Scientist: The target is the transcription antitermination protein NusB from Blochmanniella floridana: MKSITRRFARLCALQALYAWQLSKNDYTMISNYVIKIQNIQNFNISYFLTLYIGVIHTIKELNTLMIPYLSRGLKAIDYIEYSVLLIALFELTQCCDVPYKVVINEAIELAKIFGSEKSHKFINGVLDKIITEKLYKG

The starting nanobody, numbered sequentially along its chain, is: QVQLVESGGGLVQAGGSLRLSCAASGSISSDDFMGWYRQAPGKQRELVAAILIHSFIVYADSVKGRFTLSRDNAKNTVYLQMNSLKPEDTAVYYCNVVVNEEYWGQGTQVTVSS

All structures and binding effects here are predictions from evaluating modelled interfaces, not measurements.

How does Phe33Thr with Ile53Phe change affinity for the target?

Colleague: Phe33, in CDR1, lies against target Ser46, Leu49 and Ile53, with a backbone hydrogen bond to Ser46. The binder's Ile53, in CDR2, touches target Tyr47 and bonds through its backbone to Thr50. The pair probably lowers affinity sharply. Thr33 touches only Ser46, Phe53 meets target Arg6, Thr50 and Asp97, and both bonds vanish. Lost hydrophobic cover or added bulk could be responsible. The starting design remains the running best.

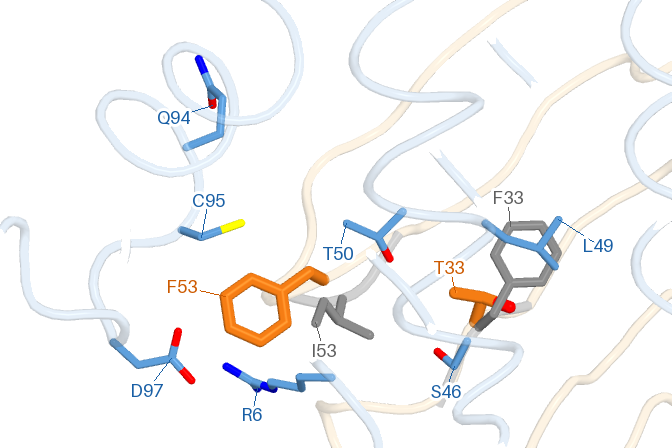
Ile53Phe and Phe33Thr near target Arg6, Ser46, Leu49 and Thr50, with old side chains gray, new ones orange and target residues blue. The close-ups each come from a single predicted structure, whose polar contacts are dashed; the description keeps to bonds found in a majority of the models.

Scientist: Should I expect Val58Ile with Glu101Arg to leave binding intact, or change it?

Colleague: Val58, in CDR2, rests on target His57, while Glu101, in CDR3, grazes target Ile45. Expect a large change for the worse. The mutant has no reliable pose, so contacts can't explain it. Reversing a charge is the more drastic mutation, but neither is kept.

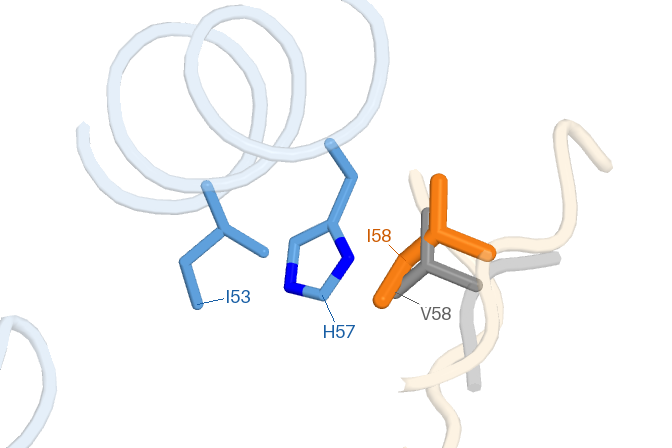
Val58Ile beside target Ile53 and His57.

Scientist: Assess whether Phe56Asn with Val58Ile is likely to gain or lose affinity.

Colleague: Phe56, in CDR2, sits against target Thr58, Phe90 and Gln94, and Val58 against His57. This mutant is likely to gain affinity, and it becomes the running best. Asn56 hydrogen-bonds to Gln94, and Ile58 reaches target Ile53 as well as His57. Pairing two amides and extending a hydrophobic contact could both help. Since Ile58 is tolerated here, Arg101 looks the likelier cause of the previous loss.

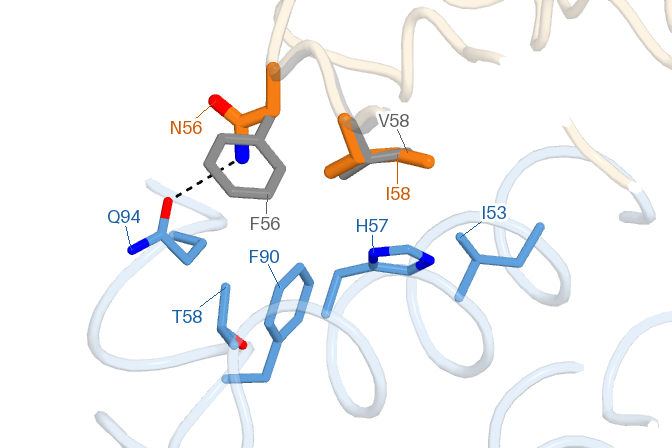
Phe56Asn and Val58Ile near target Ile53, His57, Thr58, Phe90 and Gln94.

Scientist: What happens to affinity when Val99Gln is introduced?

Colleague: Val99, in CDR3, has no consistent contact with the target. Predicted affinity holds steady. Gln99 only brushes target Ser46, probably too lightly to matter, and the running best keeps valine.

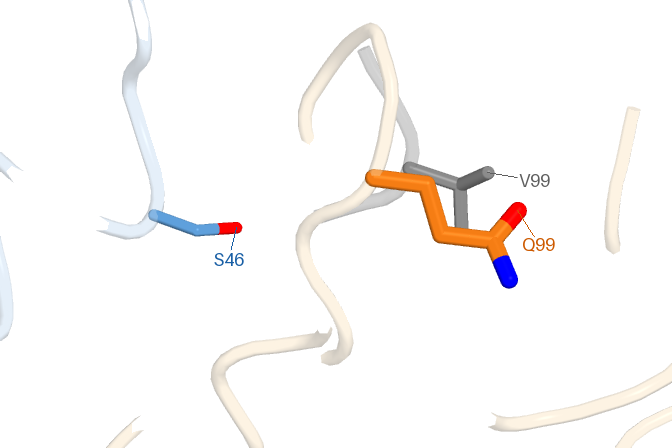
Val99Gln beside target Ser46.

Scientist: I'm thinking about His54Phe with Val98Ser. Worth it?

Colleague: His54, in CDR2, touches Cys95 and hydrogen-bonds to Asp97 in a target loop. Val98, in CDR3, rests on target Ile45 and Ser46, bonding to the latter through its backbone. Probably not worth it: binding is predicted to fall steeply, so both are dropped. No dependable pose emerges. Phenylalanine can't replace histidine's side-chain bond, and serine offers little hydrophobic surface, so either could hurt.

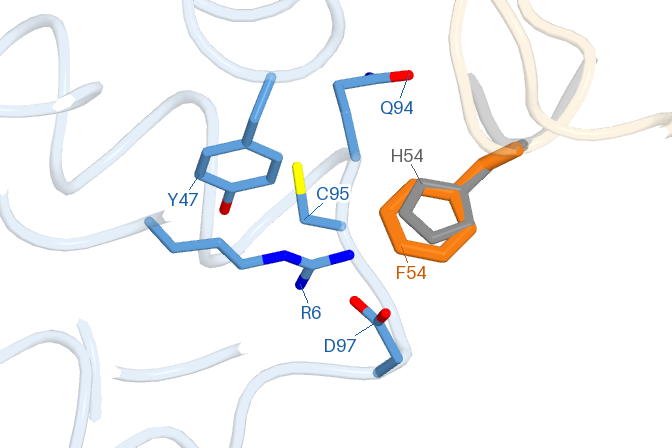
His54Phe, overlaid on the earlier design's pose, near target Gln94, Cys95 and Asp97.

Scientist: Any binding benefit from Leu52Val, His54Lys and Ile58His together?

Colleague: All three are in CDR2, where Leu52 touches target Thr50, His54 meets Cys95 and Asp97, and Ile58 covers target Ile53 and His57. There's no benefit; the set is a major predicted liability and is discarded. The binder's placement becomes uncertain. Shortening one hydrophobic side chain and making another polar may weaken the packing, but no single mutation can be blamed.

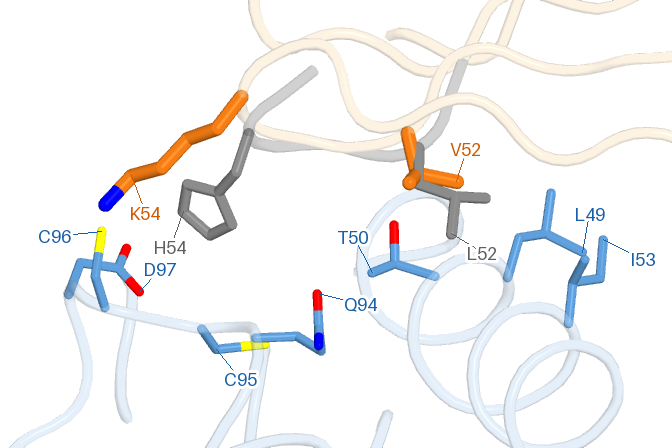
His54Lys and Leu52Val, overlaid on the earlier design's pose, near target Thr50, Ile53, Cys95 and Asp97.

Scientist: How does Asp31Gln with His54Lys change affinity?

Colleague: Asp31, in CDR1, lightly touches target Lys2 and Ser46, and His54 has its bond to Asp97. The pair probably lowers affinity greatly and isn't kept. Lys54 forms a salt bridge with Asp97 but leaves Cys95, while Gln31 skims target Arg6 and Ser46. An exposed salt bridge may not repay the loss of histidine's fit, and removing a negative charge near Lys2 could also cost something.

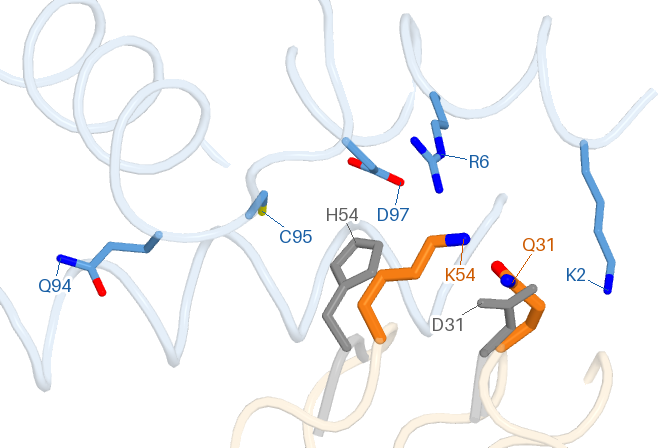
His54Lys and Asp31Gln near target Lys2, Arg6, Cys95 and Asp97.

Scientist: Should I expect Asn56Tyr to leave binding intact, or change it?

Colleague: Asn56 hydrogen-bonds to target Gln94. Expect a change for the worse, so asparagine stays. Tyr56 leans on target Thr58 and loses that bond. Together with the earlier phenylalanine, this suggests that a small polar partner for Gln94 suits the spot better than an aromatic ring.

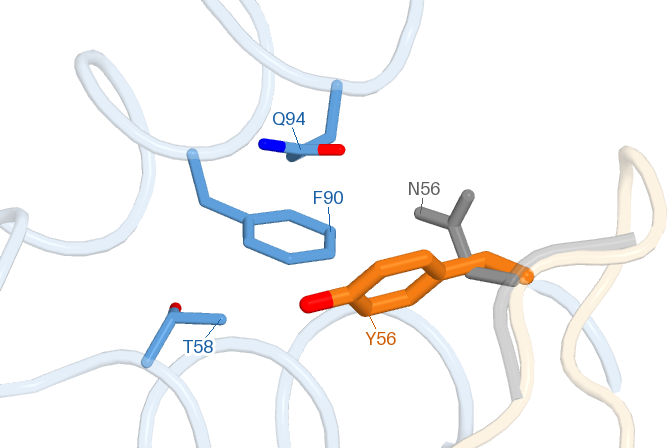
Asn56Tyr near target Thr58, Phe90 and Gln94.

Scientist: Assess whether Ile53Val is likely to gain or lose affinity.

Colleague: The binder's Ile53 lies along a target helix at Ser46, Tyr47 and Thr50, with its backbone bonded to Thr50. The mutant is likely to gain affinity and becomes the running best. Val53 keeps that bond and touches Ser46 and Thr50. Nearby, binder Leu52 reaches target Phe90, and binder Ser55 hydrogen-bonds to the backbone of target Gln94, although a few other contacts go. Removing one carbon may let CDR2 settle more closely, which would also fit the poor showing of the Phe53 mutant.

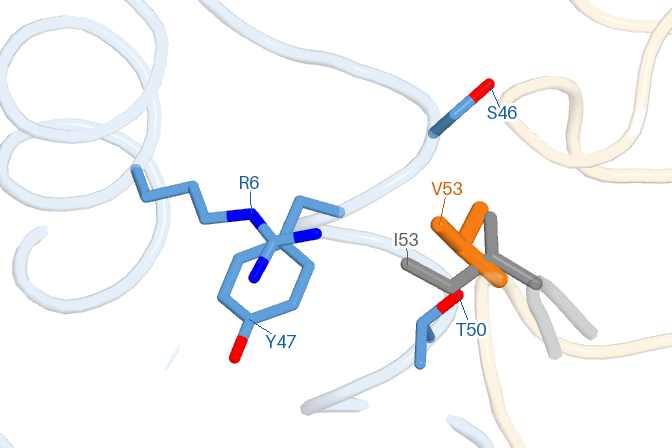
Ile53Val beside target Ser46, Tyr47 and Thr50.

Scientist: What happens to affinity when Phe33Pro and Ser55Phe are introduced?

Colleague: Phe33 bonds to target Ser46 and covers Leu49, while Ser55, in CDR2, has that new bond to Gln94. Predicted affinity falls a long way, with no trustworthy pose, and the running best stands. Proline lacks a backbone NH and constrains the loop, and phenylalanine lacks serine's hydroxyl, so both anchors may suffer.

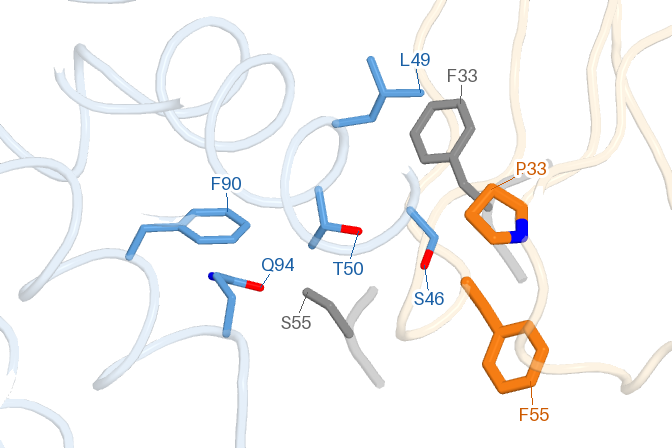
Phe33Pro and Ser55Phe near target Ser46, Leu49, Phe90 and Gln94.

Scientist: I'm considering Asp32Tyr, Asn56Gly and Glu102Lys together. Worth it?

Colleague: Asp32, in CDR1, grazes target Ser46, and Asn56 bonds to Gln94. Glu102, in CDR3, lightly touches target Asn32, Ile35 and Leu49. Probably not: a large drop in binding is predicted, so none is kept. The model finds no convincing pose. Glycine removes the amide that paired with Gln94, and losing two acidic residues could matter too.

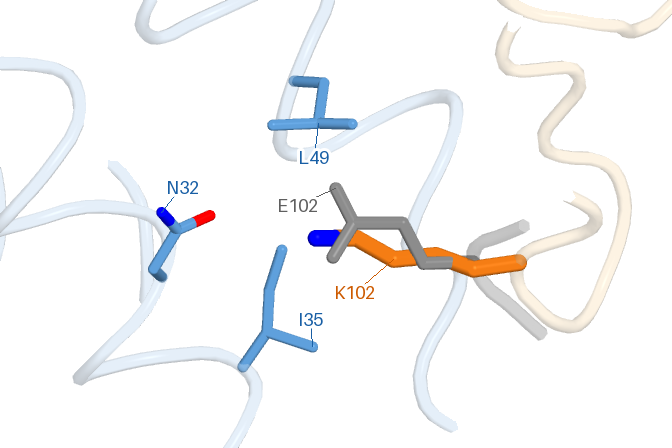
Glu102Lys near target Asn32, Ile35 and Leu49.

Scientist: Any binding benefit from Phe33Leu, Leu52Ser and Glu102Phe?

Colleague: Phe33 holds target Ser46 and Leu49, Leu52 rests against Thr50 and Phe90, and Glu102 is at the fringe near Ile35. None; the predicted penalty is severe, and the mutant is set aside. The nanobody docks differently, with Leu33 and Ser52 on target Phe114, and Phe102 on target Gln15, Ala16 and Tyr33. Shrinking two central hydrophobic residues while adding one at the edge may favor this other placement, so the new contacts don't add to the old interface.

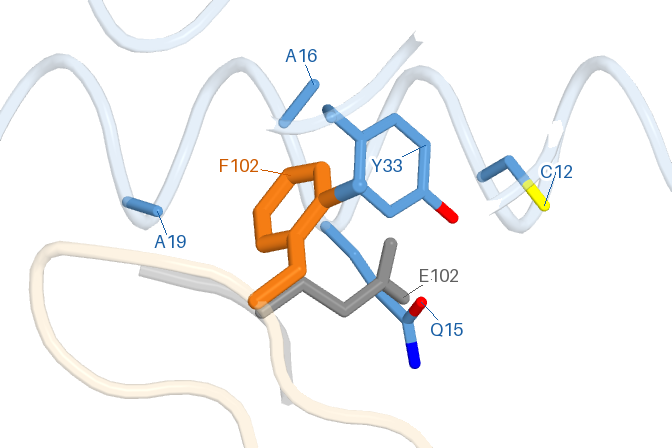
Glu102Phe near target Gln15, Ala16 and Tyr33, with the old binder overlaid on the new pose.

Scientist: How does Glu101Thr change affinity?

Colleague: Glu101 makes only glancing contact with target Ile45. The mutation probably leaves affinity unchanged and isn't adopted. Thr101 touches Ile45 just as lightly. The negative charge seems dispensable here, though that doesn't mean a long, positive arginine is acceptable.

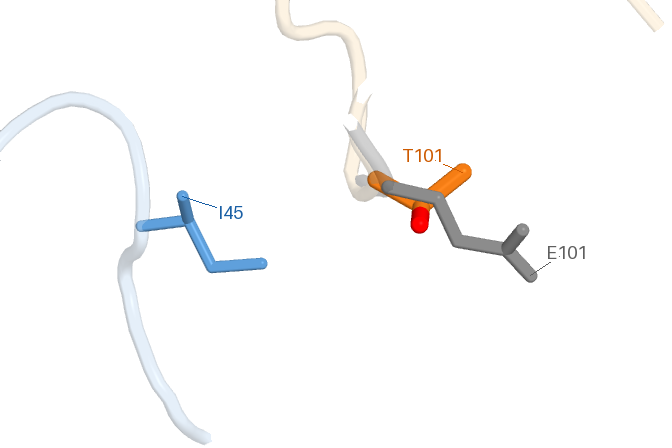
Glu101Thr beside target Ile45.

Scientist: Should I expect Val98His with Glu101Met to leave binding intact, or change it?

Colleague: Val98 sits on target Ile45 and Ser46, and Glu101 skims Ile45. Expect much weaker binding, so the running best stays. His98 retains the backbone bond to Ser46 but lies against Ile45 and Leu49, while Met101 finds no lasting contact. CDR2 loses the Leu52 contact with Phe90 and the Ser55 bond to Gln94. A larger residue at 98 may shift the whole binder, though methionine could contribute.

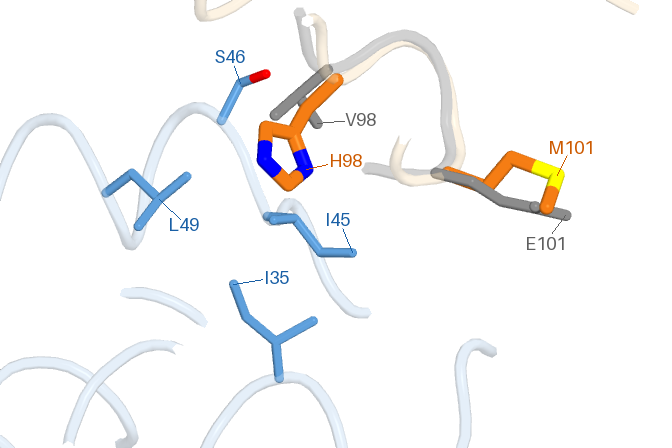
Val98His and Glu101Met near target Ile35, Ile45, Ser46 and Leu49.

Scientist: Assess whether His54Ile is likely to gain or lose affinity.

Colleague: In the running best, His54 rests against target Asp97. The mutant is likely to lose affinity, so histidine stays. Ile54 touches target Thr50, Phe90, Gln94 and Cys95 instead, while Leu52 loses Phe90 and Ser55 loses its bond. Isoleucine appears to gain contacts at its neighbors' expense and leaves Asp97 without its polar partner.

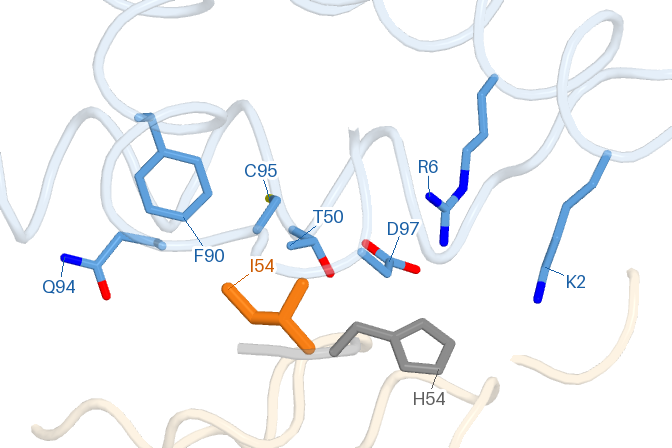
His54Ile near target Thr50, Phe90, Gln94, Cys95 and Asp97.

Scientist: What happens to affinity when Ser30Asp, Met34Thr and Val99Gln are introduced?

Colleague: Ser30 and Met34 are in CDR1, and like Val99 they make no regular contact with the target. Predicted affinity rises, making this the running best. Asp30 and Thr34 still make none, and Gln99 just brushes Ser46. Elsewhere, Phe33 regains contact with target Ile53, and Ser55 meets Cys95. The mutations' own contacts don't explain the gain. Val99Gln alone was neutral in an earlier design, so an indirect effect on CDR1 shape or charge is plausible but unproven.

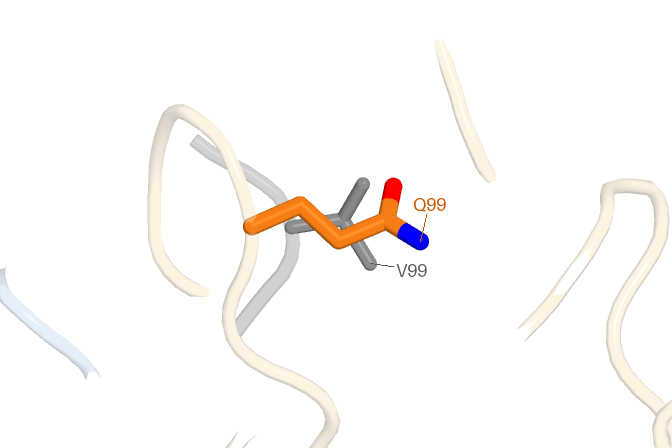
Val99Gln, with no target residue close enough to be drawn.

Scientist: Which design is best overall?

Colleague: That one, which carries Ser30Asp, Met34Thr, Ile53Val, Phe56Asn, Val58Ile and Val99Gln. It has a confidently modelled interface and is predicted to bind far better than the start: QVQLVESGGGLVQAGGSLRLSCAASGSISDDDFTGWYRQAPGKQRELVAAILVHSNIIYADSVKGRFTLSRDNAKNTVYLQMNSLKPEDTAVYYCNVVQNEEYWGQGTQVTVSS

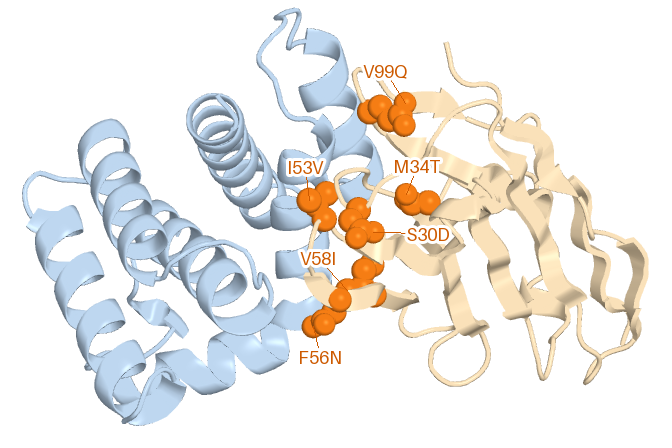
The final complex, with the target pale blue, the binder pale orange and side chains that differ from the start as orange spheres.

Scientist: What does this target want from a binder?

Colleague: The predictions favor backbone hydrogen bonds from binder positions 33 and 98 to target Ser46, and from 53 to Thr50, surrounded by well-fitted hydrophobic side chains. That means phenylalanine at 33, leucine at 52, compact valines at 53 and 98, and isoleucine at 58 against target Ile53 and His57.

Around target Gln94 to Asp97, they favor polar residues: His54, whose backbone also bonds to target Cys96 in the final model, with Ser55 and Asn56 both bonding to Gln94. Binder Asp31 adds a salt bridge to target Lys2, while positions 99 and 101 tolerate glutamine and threonine respectively.

They argue against replacing His54 or putting an aromatic ring at 56. Less certainly, since these mutations came in groups, they disfavor shrinking Phe33 or Leu52, adding bulk at 53, 55 or 98, and making 101 or 102 positive.